Client: The target is an HTH marR-type domain-containing protein from Sphingomonadales: MMIDIEIREILEADIAFHSKFGMNFIRPEAKIMFLLKQNGPLSIKETMSFLDLSYRGFYILMRRMIEKGHVYVKADDSDGRVKRLVLAESIMDCS

The starting minibinder is: DKKEEKVEKIADKIEDKLVEKYEKRNGSLSEEELKEFKKMIFRMATLTLNAFDGSEVFLKKFLAQ

Predicted structure:
Amino acid sequence: MMIDIEIREILEADIAFHSKFGMNFIRPEAKIMFLLKQNGPLSIKETMSFLDLSYRGFYILMRRMIEKGHVYVKADDSDGRVKRLVLAESIMDCS
Amino acid sequence: DKKEEKVEKIADKIEDKLVEKYEKRNGSLSEEELKEFKKMIFRMATLTLNAFDGSEVFLKKFLAQ
């Protein structure tokens, strides 16, 4: 609950900053991590829909984050055909 | 105290980079614009540090670099 509020405020503040100064404070990698921390595991499609990136740009970024060990892919518990991005390591699993 | 000093240090570094980037494209920030720019960056740094339990590594690694 409190973590969700803080991340929501961060994302809203980034929007306000962009609106005022025409630039983003938060890198796309950080947005993905914030979204996963706020929402728990998200499908790849859902994650992409929250970002303003091309299909290729998103997949390059996602692959890079997986290689760095920031996120990983796991099959959905209820539907194994759905793949979800999960925040790695010390970040709490929201499921 | 310690947390606020850490945030200020990190925010100052991020601010320098973002001001430089902004002014390359848009021209100099006014005194009022610079105040607001700094205020928003400090708020963002504070919120990010709080959300990640004071992890400076997250703050430095994932904000505007």
């Amino acid at each position: 609950m409190m973590i969700d509020i803080e991340i929501r405020e961060i994302l809203e503040a980034d929007i306000a900053f962009h609106s005022k100064f025409g630039m983003n404070f938060i890198r796309p990698e950080a947005k993905i991590m914030f979204l996963l921390k706020q929402n728990g595991p998200l499908s790849i499609k859902e994650t992409m829909s929250f970002l303003d990136l091309s299909y290729r740009g998103f997949y390059i970024l996602m692959r890079r984050m997986i290689e760095k060990g920031h996120v990983y892919v796991k099959a959905d518990d209820s539907d194994g055909r759905v793949k979800r991005l999960v925040l790695a390591e010390s970040i709490m699993d929201c499921s | 105290d310690k947390k606020e000093e850490k945030v200020e240090k990190i925010a100052d570094k991020i601010e320098d980079k973002l001001v430089e980037k902004y002014e390359k494209r848009n021209g100099s920030l006014s005194e009022e614009e610079l105040k607001e720019f700094k205020k928003m960056i400090f708020r963002m740094a504070t919120l990010t540090l709080n959300a990640f339990d004071g992890s400076e590594v997250f703050l430095k690694k994932f904000l505007a670099q």

Consultant: Every structure and binding outcome here is computed, not measured.

Client: The first trial changes the binder with A51Q and K61P. A51 grazes target E6, I10 and K37, and K61's backbone hydrogen-bonds to target R27. I claim this binds better. Agree or disagree?

Consultant: Disagree; predicted binding is about equal. Q51 only brushes the target, and P61 keeps the backbone bond, which may explain the tolerance, though binder A64 loses its bond to target F25. The starting design remains the template, our running best.

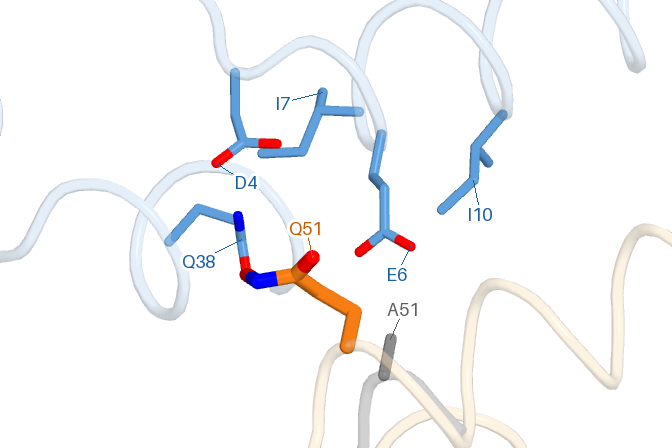
A51Q, with the old side chain gray, the new one orange, and target D4, E6, I7, I10 and Q38 blue. These views use one predicted model apiece and draw its polar contacts as dashes; the discussion ignores those that don't recur across predictions.

Client: Would Y22G with A64L strengthen the grip? Y22 lies against target F21 and M23; A64 touches target F25 and bonds to its backbone.

Consultant: No, the predicted grip weakens, and no reliable pose emerges. Glycine removes an aromatic contact and may destabilize helix 1, but either change could be responsible.

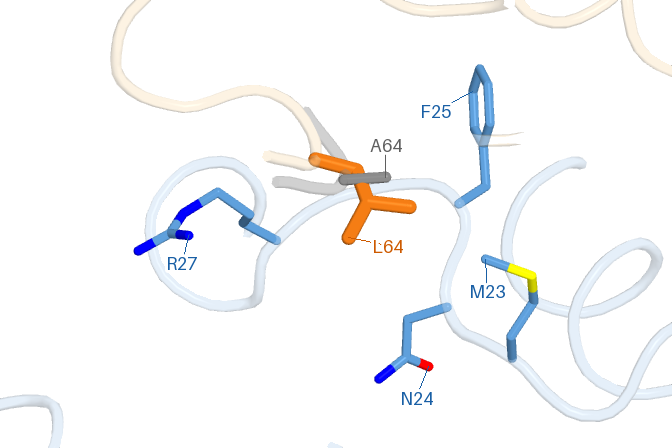
A64L beside target M23, N24, F25 and R27.

Client: Should L18V with F52H be avoided? L18 touches target F25, and F52 meets target F34 and K37.

Consultant: Yes, predicted binding drops. Without a trustworthy pose, I can only infer that smaller or more polar side chains cover those rings poorly.

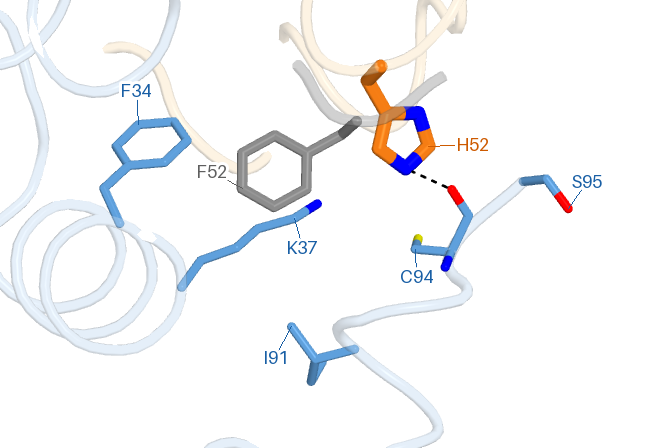
F52H near target F34, K37 and I91.

Client: True or false: A64L alone, at that contact with target F25, makes a weaker binder.

Consultant: False; computed binding barely shifts, and the template stays. L64 has no lasting target contact, so that interaction seems dispensable, pointing to Y22G as the earlier problem.

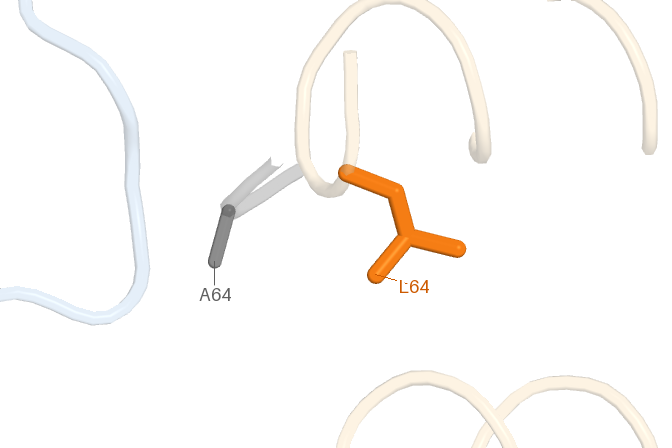
A64L, with no target residue close enough to draw.

Client: Would you expect F37M with F62A to loosen the hold? F37 in helix 2 touches target F17, F21 and M23; F62 in helix 3 touches target A30 and M33.

Consultant: No, the modelled hold tightens, and both enter the template. M37 keeps target F17 and F21, while A62 meets target M33 and F34. Binder F58 also gains target F34, and binder M40 gains target K20. Shedding bulky rings may let the helices settle closer, though neither change is isolated.

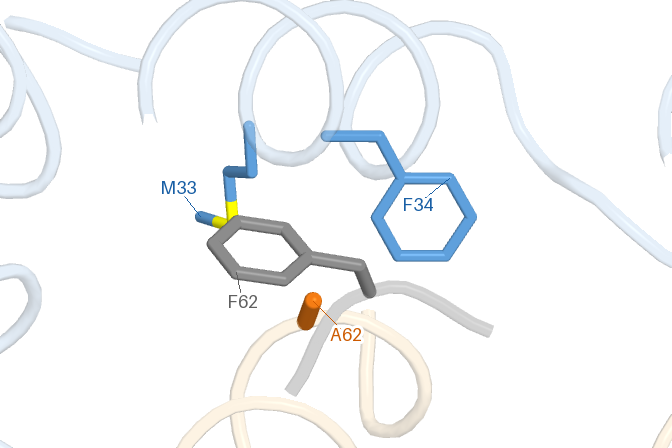
F62A beside target M33 and F34.

Client: In helix 3, V57 touches target C94, and F58 touches target M33, F34, K37 and I91. I claim V57E with F58I binds better. Agree?

Consultant: Disagree; it is predicted to bind worse. E57 makes no stable contact, and I58 keeps only target I91. Isoleucine probably cannot span this patch, and glutamate may prefer solvent.

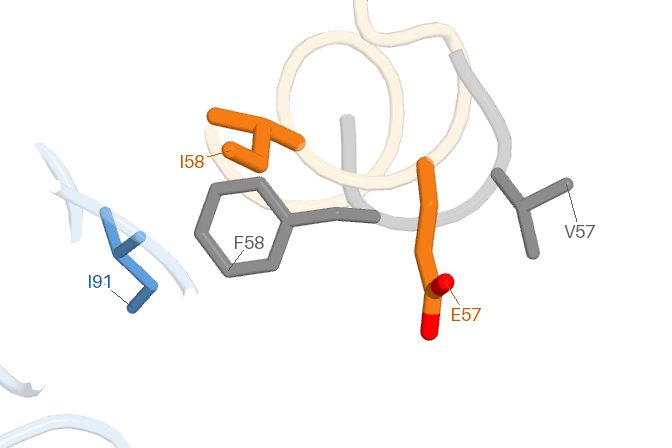
F58I and V57E with target I91.

Client: Would A45S with L47F strengthen the grip? In helix 2, A45 skims target F25, and L47 rests on target E9 and I10.

Consultant: No, it weakens in the prediction. Both positions keep their partners, though binder M40 loses target K20. The contacts don't clearly explain the drop.

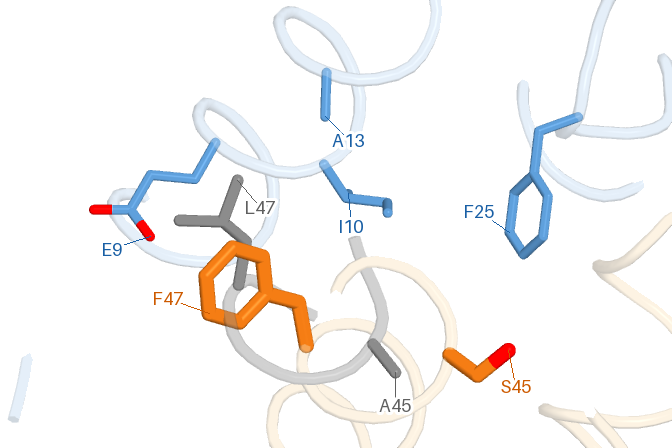
L47F and A45S near target E9, I10, A13 and F25.

Client: Should A51Y with A62L be avoided? A51 now touches target E6 and bonds through its backbone to target Q38; A62 touches target M33 and F34.

Consultant: Yes, modelled binding drops. Y51 spreads over target I3, E6, I7 and I10 but loses the bond, while L62 trades target M33 for A30. Added bulk at either site may hinder close approach.

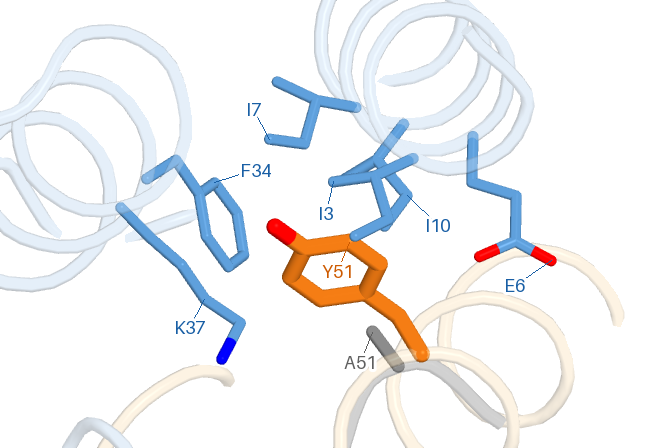
A51Y among target I3, E6, I7 and I10.

Client: True or false: I41S, where helix 2 meets target F17 and F25, makes a weaker binder.

Consultant: False, it is predicted to be stronger and becomes the template. S41 keeps only target F25, so contacts alone don't explain the gain. Perhaps the smaller side chain relieves crowding.

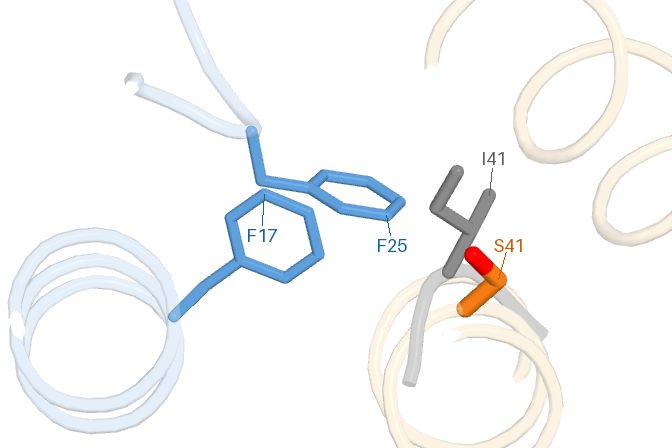
I41S beside target F17 and F25.

Client: Would you expect I14Y with M37S to loosen the hold? I14 touches target F25, and M37 touches target F17 and F21.

Consultant: Yes, the predicted hold loosens greatly, with no dependable pose. Serine may be too short to cover those rings, or tyrosine too large at position 14.

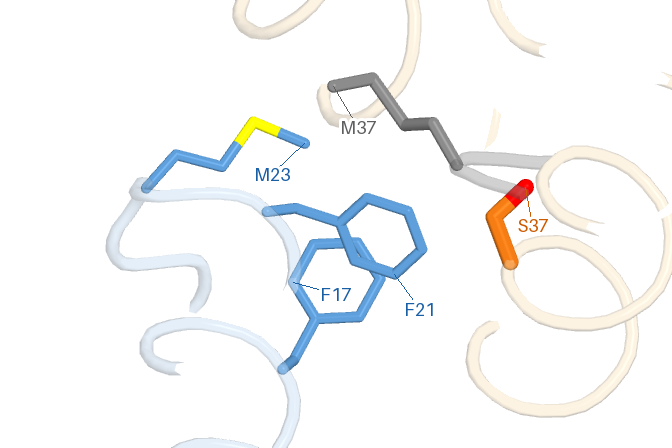
M37S near target F17, F21 and M23.

Client: Binder M40 lies against target A16, F17 and F21. I claim M40A binds better. Agree?

Consultant: Disagree; computed binding is far worse. A40 touches target F17 and F25 but misses A16 and F21. Methionine's long, flexible chain probably fills space that alanine leaves empty.

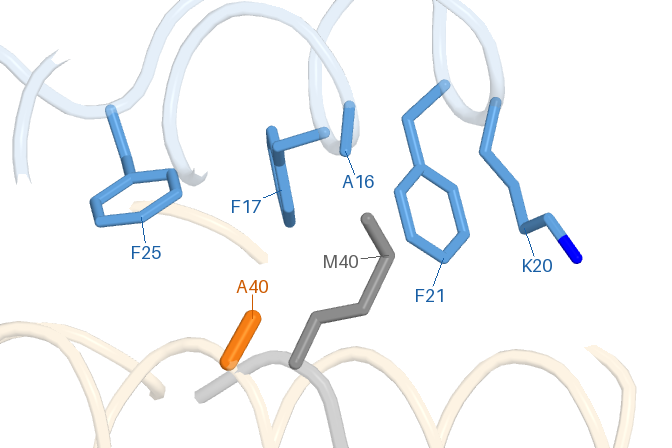
M40A with target A16, F17, K20, F21 and F25.

Client: Would L18N with A51Y strengthen the grip? L18 now touches target F17, M23 and F25; A51 still engages target E6 and Q38.

Consultant: No, the modelled grip weakens sharply. N18 loses target F25. Y51 meets target I7, I10 and F34 without the backbone bond, while binder T48 and F52 lose contacts. A polar amide in a greasy patch and crowding by tyrosine could both contribute.

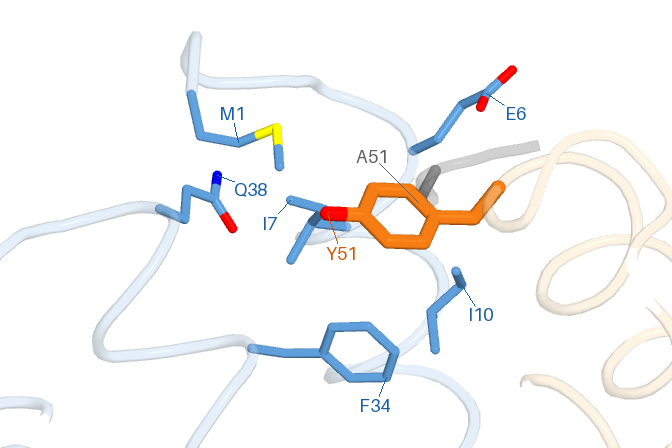
A51Y near target E6, I7, I10, F34 and Q38.

Client: Should L29M be avoided? L29 reaches target F21 from a binder loop.

Consultant: Yes, predicted binding drops steeply. M29 only grazes that ring, and binder Q65 loses target R27 and E29. Leucine's branched shape may seat the loop better.

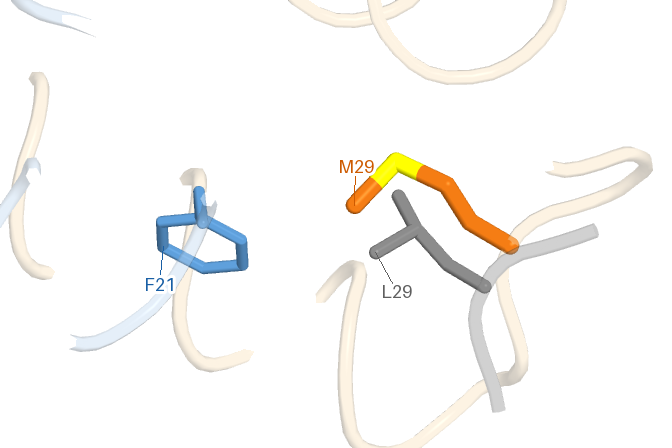
L29M beside target F21.

Client: True or false: L18N with K61S makes a weaker binder. L18 covers target F17, M23 and F25, and K61 now touches target C94.

Consultant: True, it is predicted to be much weaker. N18 again loses target F25, S61 meets target M33, and the pose shifts, gaining backbone bonds but losing helix 2 contacts. L18N is the shared suspect, though it is not isolated.

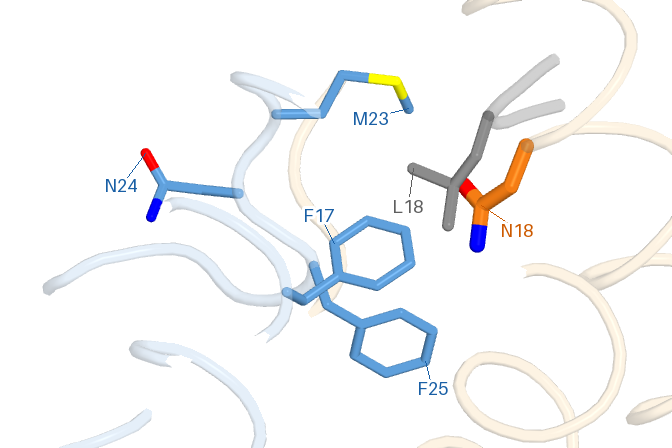
L18N with target F17, M23, N24 and F25.

Client: Would you expect T48L with A64I to loosen the hold? T48 in helix 2 touches target I10 and F34; A64 now has no persistent contact.

Consultant: No, the computed hold tightens, and both join the template. L48 keeps the same partners, and binder A62 gains target A30 and a backbone bond to target R27, though some contacts elsewhere go. Leucine plausibly suits this nonpolar patch better than threonine. I64 stays disengaged, but an indirect contribution is possible.

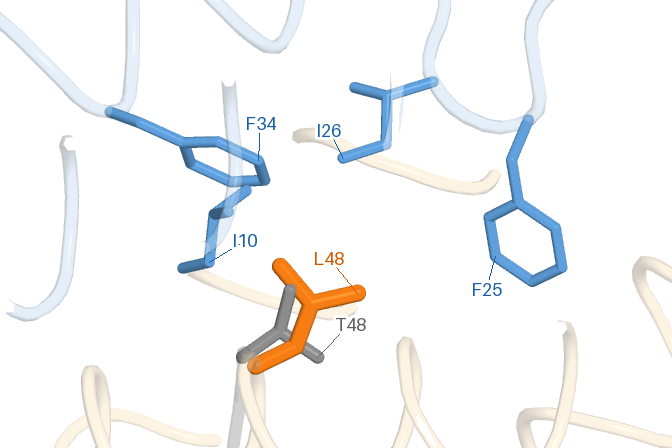
T48L among target I10, F25, I26 and F34.

Client: Binder F58 spans target M33, F34, K37 and I91, and binder L59 touches target F34. I claim F58L with L59M binds better. Agree?

Consultant: Disagree; predicted binding is far worse. Both positions lose target F34, and binder V57 loses its backbone bond to target S95. Covering that ring probably helps anchor helix 3.

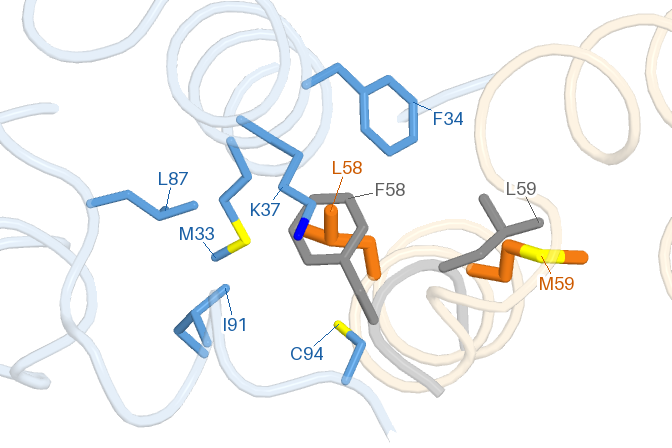
F58L and L59M near target M33, F34, K37 and I91.

Client: Would I14R with F52W strengthen the grip? I14 touches target F25; F52 touches target I7, F34, K37 and Q38.

Consultant: No, the predicted grip weakens. R14 hydrogen-bonds to the backbone of target N24 and F25 but sits near the positive charge of target R27. W52 gains target M33 while losing I7 and Q38, and binder A51 and V57 lose their backbone bonds. Repulsion, bulk or both may be responsible.

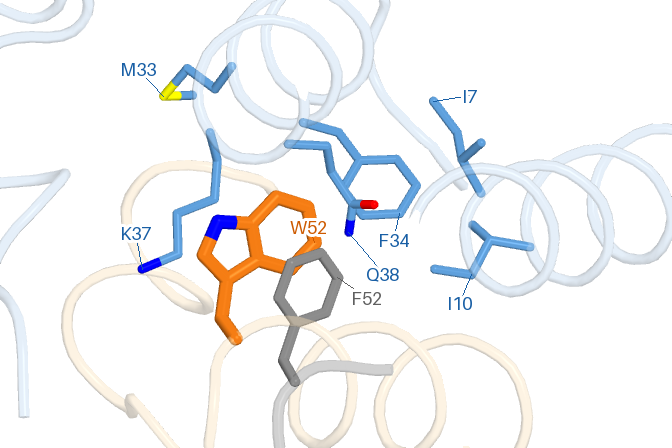
F52W among target I7, M33, F34, K37 and Q38.

Client: Which design is best overall?

Consultant: The template carrying F37M, I41S, T48L, F62A and A64I, predicted to bind far better than the start, with a confidently modelled interface: DKKEEKVEKIADKIEDKLVEKYEKRNGSLSEEELKEMKKMSFRMATLLLNAFDGSEVFLKKALIQ

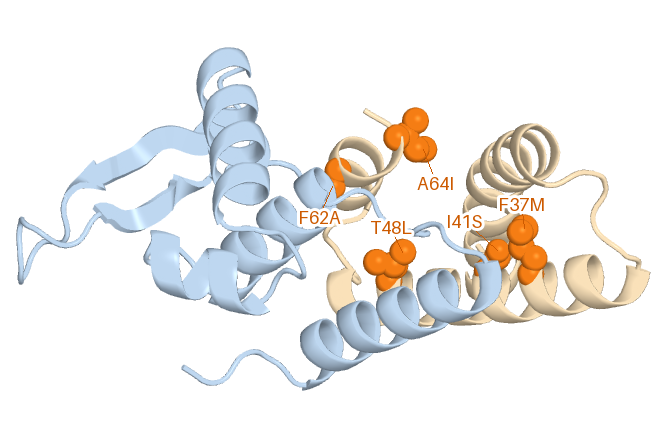
The final complex, with the target pale blue, the binder pale orange and the changed side chains as orange spheres.

Client: What does this target want from a binder?

Consultant: The predictions favor well-fitted nonpolar side chains over two areas. Target F17, F21, M23 and F25 take binder I14, L18 and aromatic Y22, plus flexible methionines at 37, 40 and 44, with a small serine at 41 and leucine kept at loop position 29. The area around target I10, M33 and F34 takes binder leucines at 47, 48 and 59 and phenylalanines at 52 and 58. Alanine appears to suit 51 and 62, where the binder's backbone makes hydrogen bonds, while 64 looks tolerant.

They disfavor cutting binder M40 back to alanine or making L29 a methionine. Paired changes also suggest avoiding polar replacements at 18 and 37, loss of the rings at 22 and 58, large rings at 51 and 62, and positive charge beside target R27.